The target was DNA polymerase subunit beta from the TACK group, possibly a single domain of it.

Target sequence: MLKEWRAWVSRIARVVGELVPSPEVYVIGSVVRGDYVGGNDVDILIVSKHVPEDLRGRGVVKALIEERANLPYYHPFEIHVLRPEEVEYYIRRAGSAVIRVK

Starting antibody Fv, with heavy and light chains each numbered sequentially: VH: QVQLVQSGAEVKKPGASVKVSCKASGYTFTRSGIHWVRQAPGQGLEWMGYINPNSGDTKYAQNFQDRVTMTRDTSISTAYMELSRLRSDDTAVYYCAREGYKVGPGFLDYWGQGTTVTVSS VL: DIVMSQSPSSLSASVGDRVTITCKSSQSLSQFFPNLHALAWYQQKPGKSPKLLIYWGFLRASGVPDRFSGSGSGTDFTLTISSLQPEDFATYYCQQSYSGITFGQGTKLEIK

Modelled complex:
């Protein structure tokens, strides 16, 4: 699953386009550098100015993305639903290990 | 395989009470709310309320607030609805339905088979 | 309470027809995101329990054929059946879940 992360991320990004208005999608982690040993999880940032500040709504949308992307029970993707002002924290910590996919 | 199996048909007189059971299987009982919905003969669907099986917290429709009690027993994965002070217009089919945790709050993805309650003098 | 009004109350149609059923809420059902609405559609056949067809206004439930689609926004919602099949003759209900739960009065779809 981890070596095929681009295919899974492409599916997740398509589902995001159906559910989230004006989305940006970023992938963070060592897999972006080709390092499959250094990190087991792939952080996926789903960013939109329409994301509510209320965390309950973000949890509902995260669950819908996982269900409609048909993610298996065990998967390496950590999905984060974020407002634009929250993105800097994640990107700053990732350094060069980030790619925009949508 | 998710299933909701309800208790059998009941015939009651006006003024009595009825308690309908709903046994859940095929999923973690405490993860999904249980709703109760009734349907009088030839009529539409009428929401009665719900129970959170984890906390036992309930919310009742205004029209039933003072006559309905919803409970559960988590050890046997069973929800209950009791309606008191029955009258003839309470004659209906009573359904339990699960709030699917993956579909979202208030969306009822699995329904019991229904329990016919007849109230006649 | 949020009132849900369905139209029409009944209709007759033939196999292969395109059918639309409408539902209007007394207030906006938008929730969390602008394109998500706390609205569902159910199908009920005589003597059977209701079956979830559509949730969040447009998402098809598992196993629901793609001839069923939901659309609409704010207060105005539509269920469309693009090409009726014999098994689609039933009563259809809309339902809001924004605040409590309220059903529309139902639309009976009969064979012509």
């Amino acid at each position: 699953m981890l070596k095929e992360w681009r295919a899974w991320v492409s599916r997740i990004a398509r589902v995001v386009g159906e559910l989230v208005p004006s989305p940006e999608v970023y992938v963070i982690g060592s897999v972006v550098r080709g390092d499959y040993v250094g990190g087991n999880d792939v952080d996926i940032l789903i960013v939109s100015k329409h994301v509510p500040e209320d965390l309950r709504g973000r949890g509902v949308v995260k669950a819908l993305i996982e269900e409609r992307a048909n993610l298996p029970y065990y998967h390496p993707f950590e999905i984060h639903v974020l407002r634009p002002e929250e993105v800097e924290y994640y990107i700053r910590r990732a350094g060069s290990a980030v790619i925009r996919v949508k | 395989q998710v299933q909701l199996v309800q208790s059998g048909a009941e015939v009651k007189k006006p003024g009595a009470s009825v308690k309908v059971s709903c046994k859940a299987s095929g999923y973690t009982f405490t993860r999904s709310g249980i709703h109760w919905v009734r349907q009088a003969p030839g009529q539409g669907l009428e929401w009665m309320g719900y129970i959170n099986p984890n906390s036992g917290d309930t919310k009742y429709a205004q029209n039933f607030q003072d006559r309905v009690t919803m409970t559960r027993d988590t050890s046997i994965s069973t929800a209950y609805m009791e309606l008191s002070r029955l009258r003839s217009d309470d004659t209906a089919v009573y359904y339990c339905a699960r709030e699917g945790y993956k579909v979202g709050p208030g969306f009822l993805d699995y329904w019991g088979q229904g329990t016919t309650v007849t109230v006649s003098s | 309470d949020i009132v849900m009004s369905q139209s029409p109350s009944s209709l007759s149609a033939s196999v292969g027809d395109r059918v639309t059923i409408t539902c209007k809420s007394s207030q906006s059902l938008s929730q969390f995101f602008p394109n998500l609405h706390a609205l569902a559609w159910y199908q009920q056949k005589p003597g059977k329990s209701p079956k979830l067809l559509i949730y969040w206004g447009f998402l098809r439930a598992s196993g629901v054929p793609d001839r069923f689609s939901g659309s609409g926004s704010g207060t105005d919602f539509t269920l469309t059946i693009s090409s009726l099949q014999p098994e689609d003759f039933a009563t259809y209900y809309c339902q809001q879940s924004y605040s409590g739960i309220t059903f529309g009065q139902g639309t009976k779809l009969e064979i012509k």

All structures described here were modeled, and the binding outcomes are predictions drawn from them, not measurements.

## Mutant 1: light F33R

The light F33R swap in CDR-L1 ranked far worse than the starting design. The phenylalanine had rested against a largely nonpolar target patch made of V20, P21, H50, V51, P52 and V61. With arginine, the binder could not be placed reliably, probably because a charged group is costly to bury on such a surface. The starting design remained the template, the best design so far and the base for the next mutant.

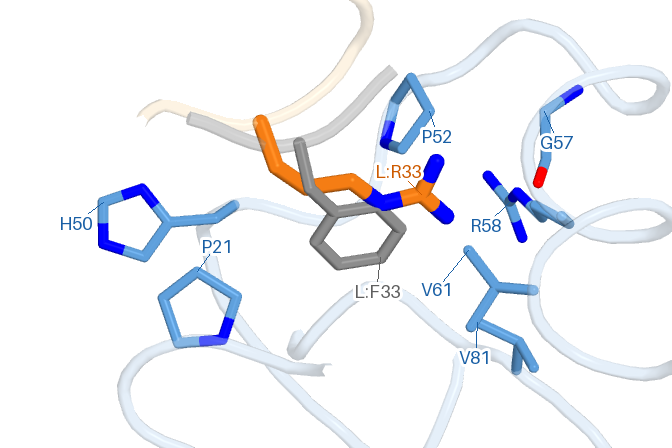
Light F33R is laid onto the template's pose, with the old side chain in gray, the new one in orange and target residues, including P21, H50, P52 and V61, in blue. In every panel, a dashed line is a polar contact in that particular model; some don't hold up in repeat predictions, and the text doesn't count them.

## Mutant 2: light P34V and L59T

Together, light P34V in CDR-L1 and light L59T in CDR-L2 were predicted to be very harmful. The proline had touched target H50, and the leucine had lain against target L19 and R68. No dependable model of the complex emerged. Valine may have loosened a loop that proline held rigid, or threonine may have been too short and polar for its site, but the two effects could not be separated.

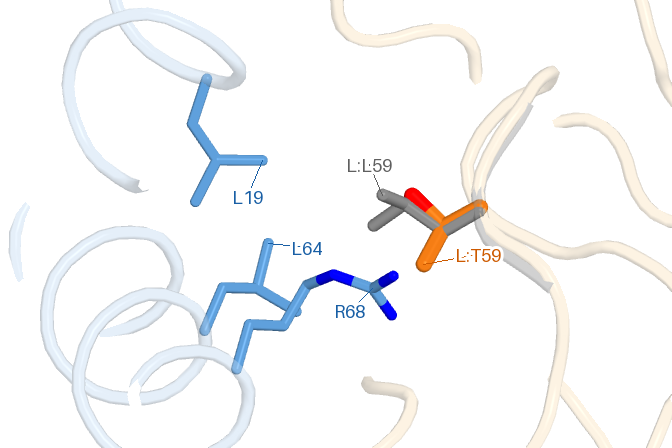
Light L59T is overlaid on the template's pose beside target L19, L64 and R68.

## Mutant 3: light F32K

With light F32K in CDR-L1, the design was predicted to bind far worse. The phenylalanine ring had covered target G57 and V60, whereas the lysine mutant had no well-defined placement. Glycine leaves a shallow spot on a helix, which a flat ring plausibly fills better than a flexible, charged chain.

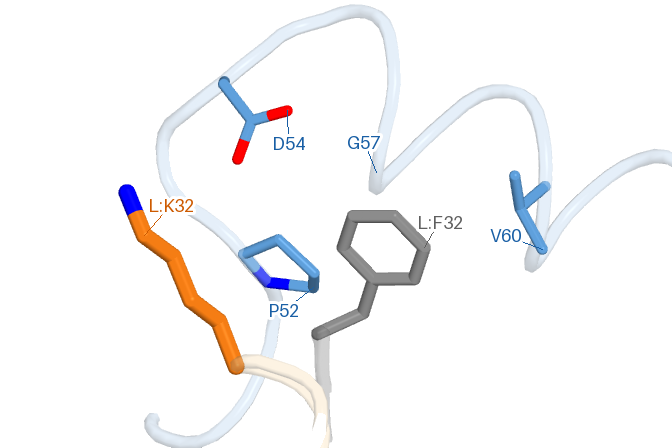
Light F32K is shown with target P52, D54, G57 and V60.

## Mutant 4: heavy K102R

Heavy K102R, in CDR-H3, ranked far better and became the template. Lysine had leaned only on target E67. Arginine lay along target A63, E66 and E67, formed a salt bridge with E66, and hydrogen-bonded to the backbone of L71 and P72. Elsewhere, heavy R31 gained a hydrogen bond to target Y73, heavy Y101 settled against the same tyrosine, and heavy P105 met target V60.

Both side chains are positive, so the gain probably came from arginine's longer reach and its guanidinium group, which can donate hydrogen bonds in several directions.

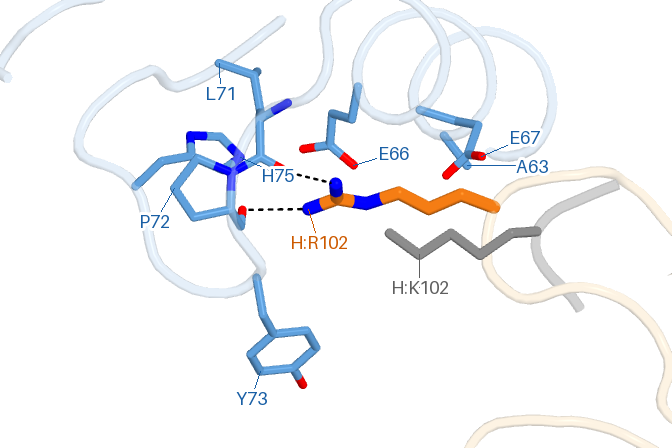
Heavy K102R is shown among target A63, E66, E67, L71, P72 and Y73.

## Mutant 5: light Q31M and W56P

Pairing light Q31M in CDR-L1 with light W56P in CDR-L2 was expected to hurt badly. The glutamine had made no consistent target contact, while the tryptophan had covered target V60 and L64. The mutant's position on the target was uncertain. W56P was the likelier cause, since proline removes a broad nonpolar face and constrains the backbone, though neither swap was tried alone.

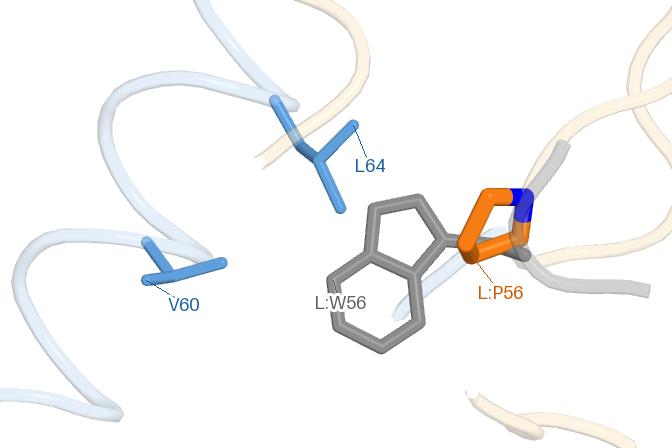
Light W56P is placed on the template's pose next to target V60 and L64.

## Mutant 6: light F32T and P34H

A mutant carrying light F32T and P34H, both in CDR-L1, ranked far below the template. The phenylalanine had sat over target G57 and V60, and the proline had only grazed target P21 and H50. No trustworthy new contacts could be assigned. Loss of the aromatic ring, a change in loop shape, or both might have been responsible.

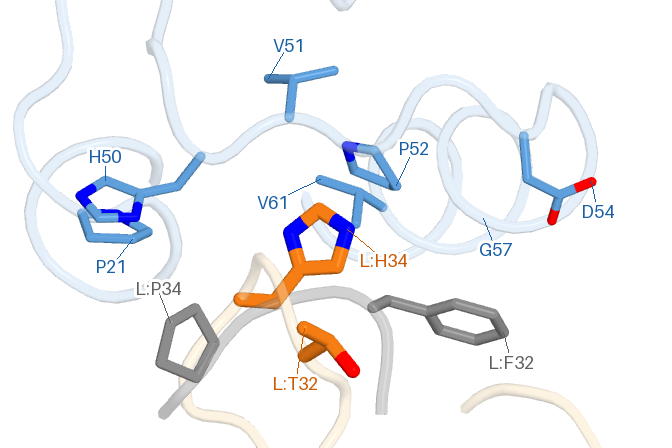
Light F32T and P34H are laid onto the template's pose near target P21, H50, P52 and G57.

## Mutant 7: light L59E

Predicted binding fell sharply with light L59E in CDR-L2. Leucine had nestled against target L19, L64 and R68, and the glutamate mutant gave no convincing bound arrangement. Although glutamate could in principle pair with R68, the cost of putting a charge beside two leucines probably outweighed that attraction.

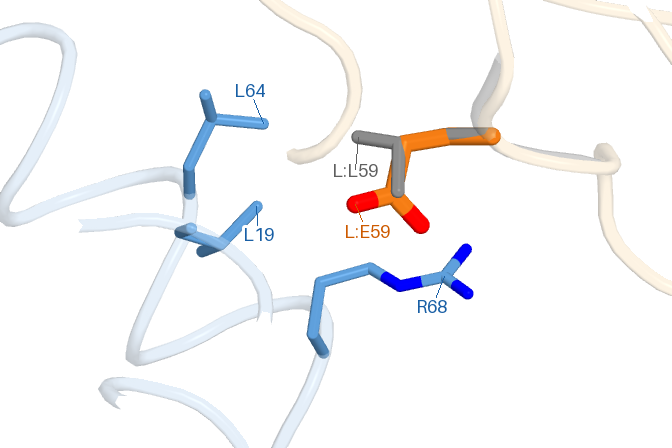
Light L59E is superimposed on the template's pose with target L19, L64 and R68.

## Mutant 8: heavy P105Y

The CDR-H3 swap heavy P105Y was predicted to be harmful and was not kept. Proline and tyrosine both rested on target V60, so the contacts did not explain the difference. Proline's restricted backbone may have helped to shape the loop.

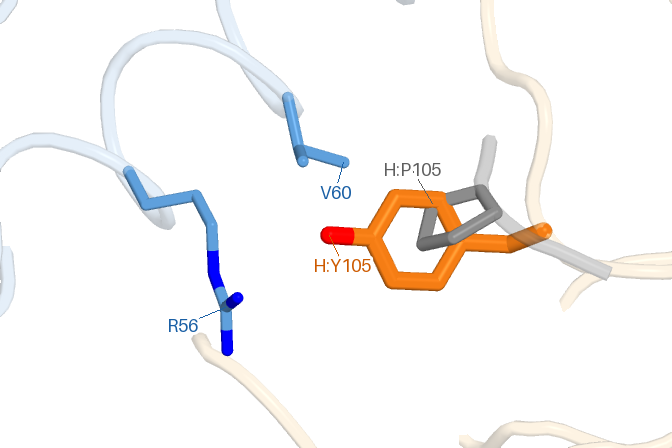
Heavy P105Y appears beside target R56 and V60.

## Mutant 9: heavy V103M

Heavy V103M in CDR-H3 was expected to help, and it joined the template. Valine had only brushed target L64 and E67, whereas methionine packed against E67. In addition, the backbones of heavy R102 and target L64 formed a hydrogen bond, and light Y55 gained one to target E67. The longer, unbranched side chain may have reached the helix more easily and let nearby residues settle.

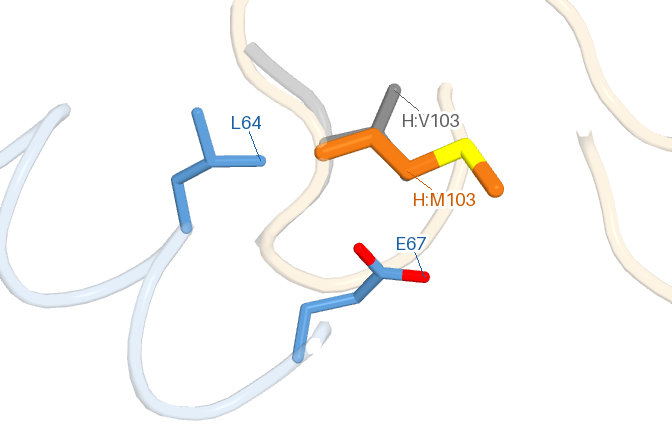
Heavy V103M is drawn with target L64 and E67.

## Mutant 10: light Y55W

At a framework position bordering CDR-L2, light Y55W ranked far worse. Tyrosine had hydrogen-bonded to target E67 and R68, but tryptophan merely leaned on target L64. Heavy R102 gained a salt bridge with target E67 while losing the one with E66, along with its hydrogen bonds to the backbone of L64 and P72. A bulkier ring without the hydroxyl seemed to disturb a polar network involving both antibody chains.

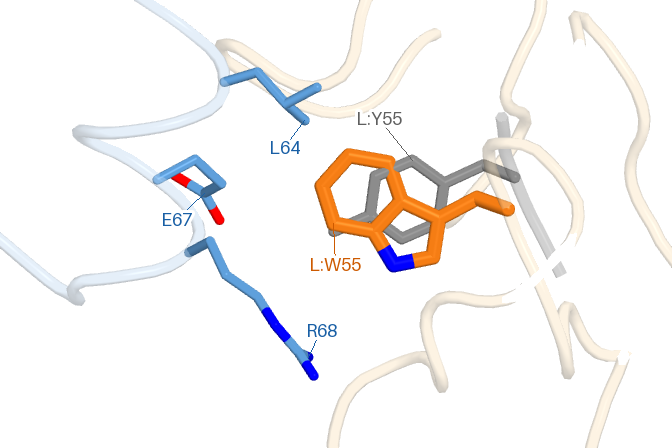
Light Y55W is shown against target L64, E67 and R68.

## Mutant 11: light L59Q

The light L59Q mutant, altered in CDR-L2, was predicted to bind much worse. In the template, leucine had contacted target E18, L19, L64 and R68, and with glutamine the complex could not be modeled with confidence. Because a neutral amide fared poorly just as glutamate had, the likely problem was the loss of a nonpolar side chain and not charge alone.

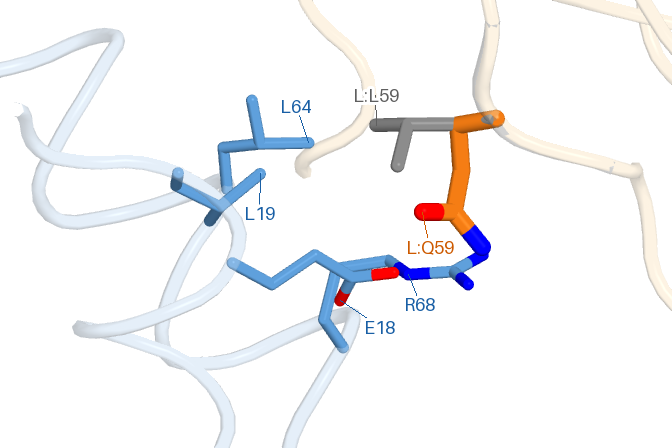
Light L59Q is set onto the template's pose among target E18, L19, L64 and R68.

## Mutant 12: light Y55I

The framework swap light Y55I ranked worse, leaving the template unchanged. Isoleucine made neither of tyrosine's hydrogen bonds to target E67 and R68 and scarcely reached L64. Heavy M103 lost its contact with target E67, while heavy R102 gained a salt bridge there and lost its bond to the target P72 backbone. Taken with Y55W, this suggested that nonpolar bulk could not replace the tyrosine hydroxyl.

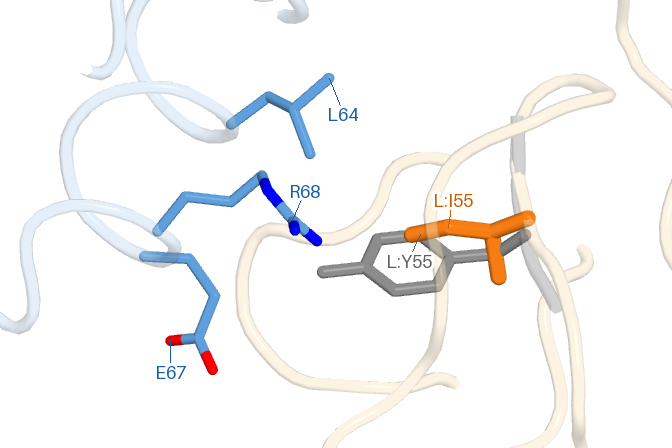
Light Y55I appears with target L64, E67 and R68.

## Mutant 13: light F32Y and F33L

In CDR-L1, the combination of light F32Y and F33L was predicted to be helpful, and both swaps were carried forward. Tyrosine kept the ring contact with target G57 and V60. Leucine retained target V20, H50 and V61 but gave up P21 and V51. Meanwhile, light P34 packed against target P21 and H50, and light L36 reached target L64.

A smaller hydrophobic residue at light position 33 may have let the whole loop sit more snugly, but the credit belonged to the pair.

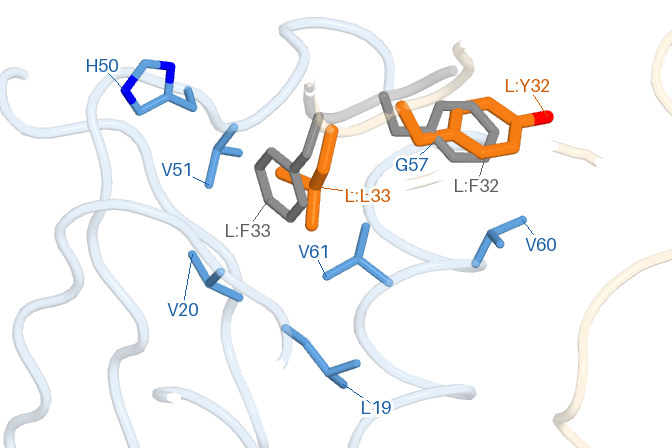
Light F32Y and F33L are shown with target V20, H50, G57, V60 and V61.

## Mutant 14: heavy R102K and light L33F

Restoring two starting residues, through heavy R102K in CDR-H3 and light L33F in CDR-L1, was expected to hurt. Lysine kept the salt bridge with target E66 and made a backbone hydrogen bond to L64, but lacked arginine's bonds to L71 and P72. Phenylalanine regained target P21 and V51, while light P34, L36 and Y55 lost their packing against target P21, L64 and E67, respectively. Either swap could have contributed, although the result agreed with the earlier preference for arginine.

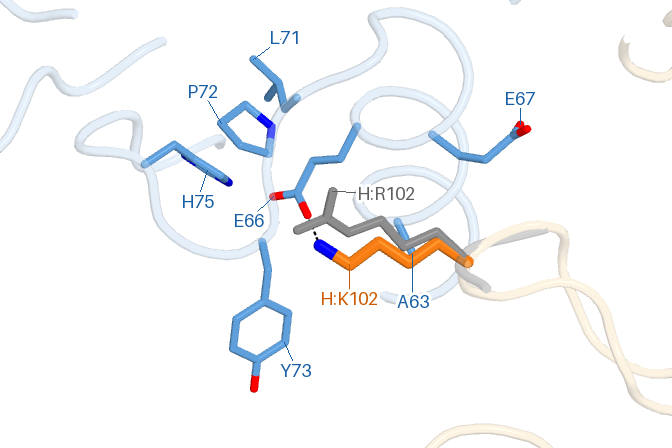
Heavy R102K is drawn near target A63, E66, E67, L71 and P72.

## Mutant 15: light W56I and F58N

The design ranked worse when CDR-L2 carried light W56I and F58N. Tryptophan had spanned target V60 and L64, but isoleucine reached only L64, and asparagine lost phenylalanine's faint contact with target E18 and L19. Light L33 took over target P21 from light P34, while light L36 and Y55 stopped packing against target L64 and E67, respectively. Reduced nonpolar coverage was a plausible cause, with each swap's share unknown.

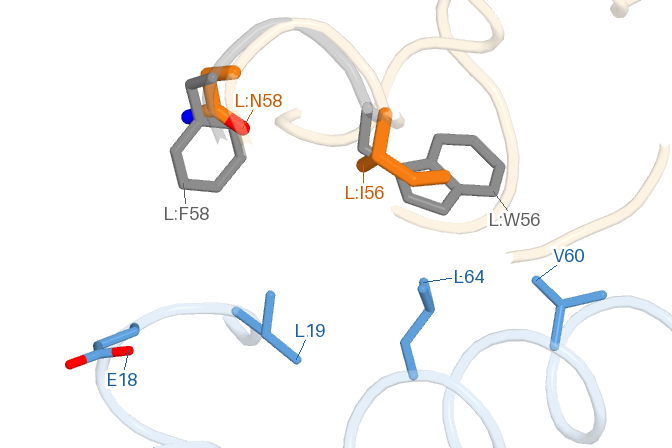
Light W56I and F58N appear alongside target E18, L19, V60 and L64.

## Mutant 16: heavy R102H and light L33S

Heavy R102H in CDR-H3, combined with light L33S in CDR-L1, was predicted to bind far worse. Histidine still lay along target A63, E66 and E67 and made a backbone hydrogen bond to L64, but the salt bridge and the bonds to L71 and P72 were gone. Serine traded leucine's packing for a hydrogen bond to the target L19 backbone, and light N35 shifted its own bond from L19 to target E18. The new contacts apparently could not offset the combined losses.

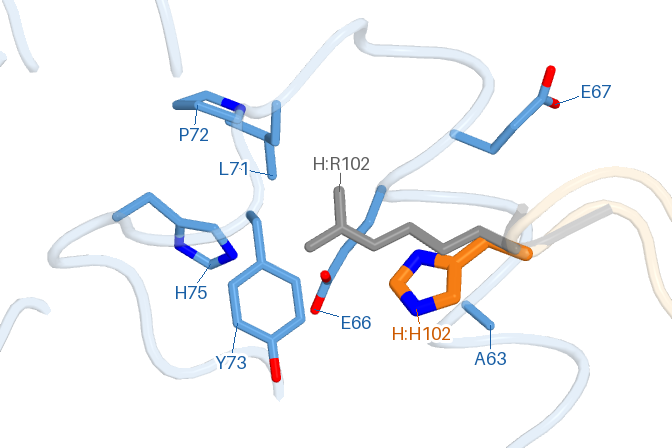
Heavy R102H is shown beside target A63, E66, E67, L71 and P72.

## The resulting design

Mutant 13 was the best overall and ranked far better than the start. It carried heavy K102R and V103M together with light F32Y and F33L.

Final sequence: VH: QVQLVQSGAEVKKPGASVKVSCKASGYTFTRSGIHWVRQAPGQGLEWMGYINPNSGDTKYAQNFQDRVTMTRDTSISTAYMELSRLRSDDTAVYYCAREGYRMGPGFLDYWGQGTTVTVSS VL: DIVMSQSPSSLSASVGDRVTITCKSSQSLSQYLPNLHALAWYQQKPGKSPKLLIYWGFLRASGVPDRFSGSGSGTDFTLTISSLQPEDFATYYCQQSYSGITFGQGTKLEIK

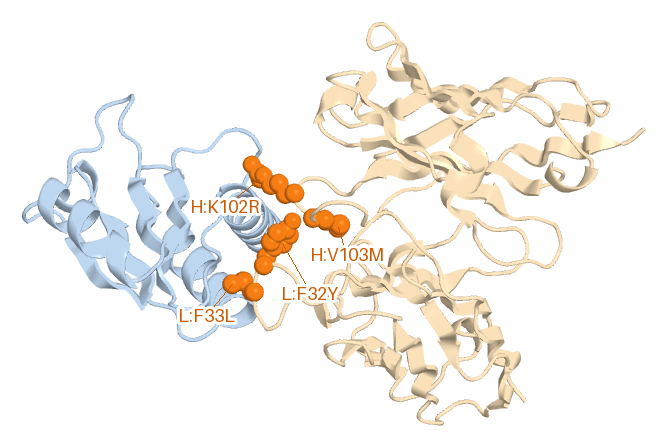
The whole final complex is shown with the target in pale blue, the binder in pale orange and the side chains that differ from the start as orange spheres.

## What the target wanted

On the heavy chain, the predictions favored arginine at 102, where it paired with target E66 and reached the backbone of L71 and P72. Methionine was preferred to valine at 103, against target E67, and proline to tyrosine at 105. Heavy R31 and Y101 flanked target Y73 but were never varied.

On the light chain, they favored mostly nonpolar side chains: an aromatic ring at 32 over target G57 and V60, a hydrophobic residue at 33 against target V20, H50 and V61, and leucine at 59 against target L19, L64 and R68. Light Y32 with L33 was the best pairing tried. Light position 55 called for tyrosine, which hydrogen-bonded to target E67 and R68. Keeping light P34 and W56 also looked favorable, although both were changed only in double mutants.

The swaps to avoid, by these predictions, were a positive charge at light 32 or 33, a polar or acidic residue at light 59, and loss of the hydroxyl at light 55. The favored binder covered the target's nonpolar patches with nonpolar side chains and directed arginine and tyrosine toward the charged end of the helix, at target E66 to R68.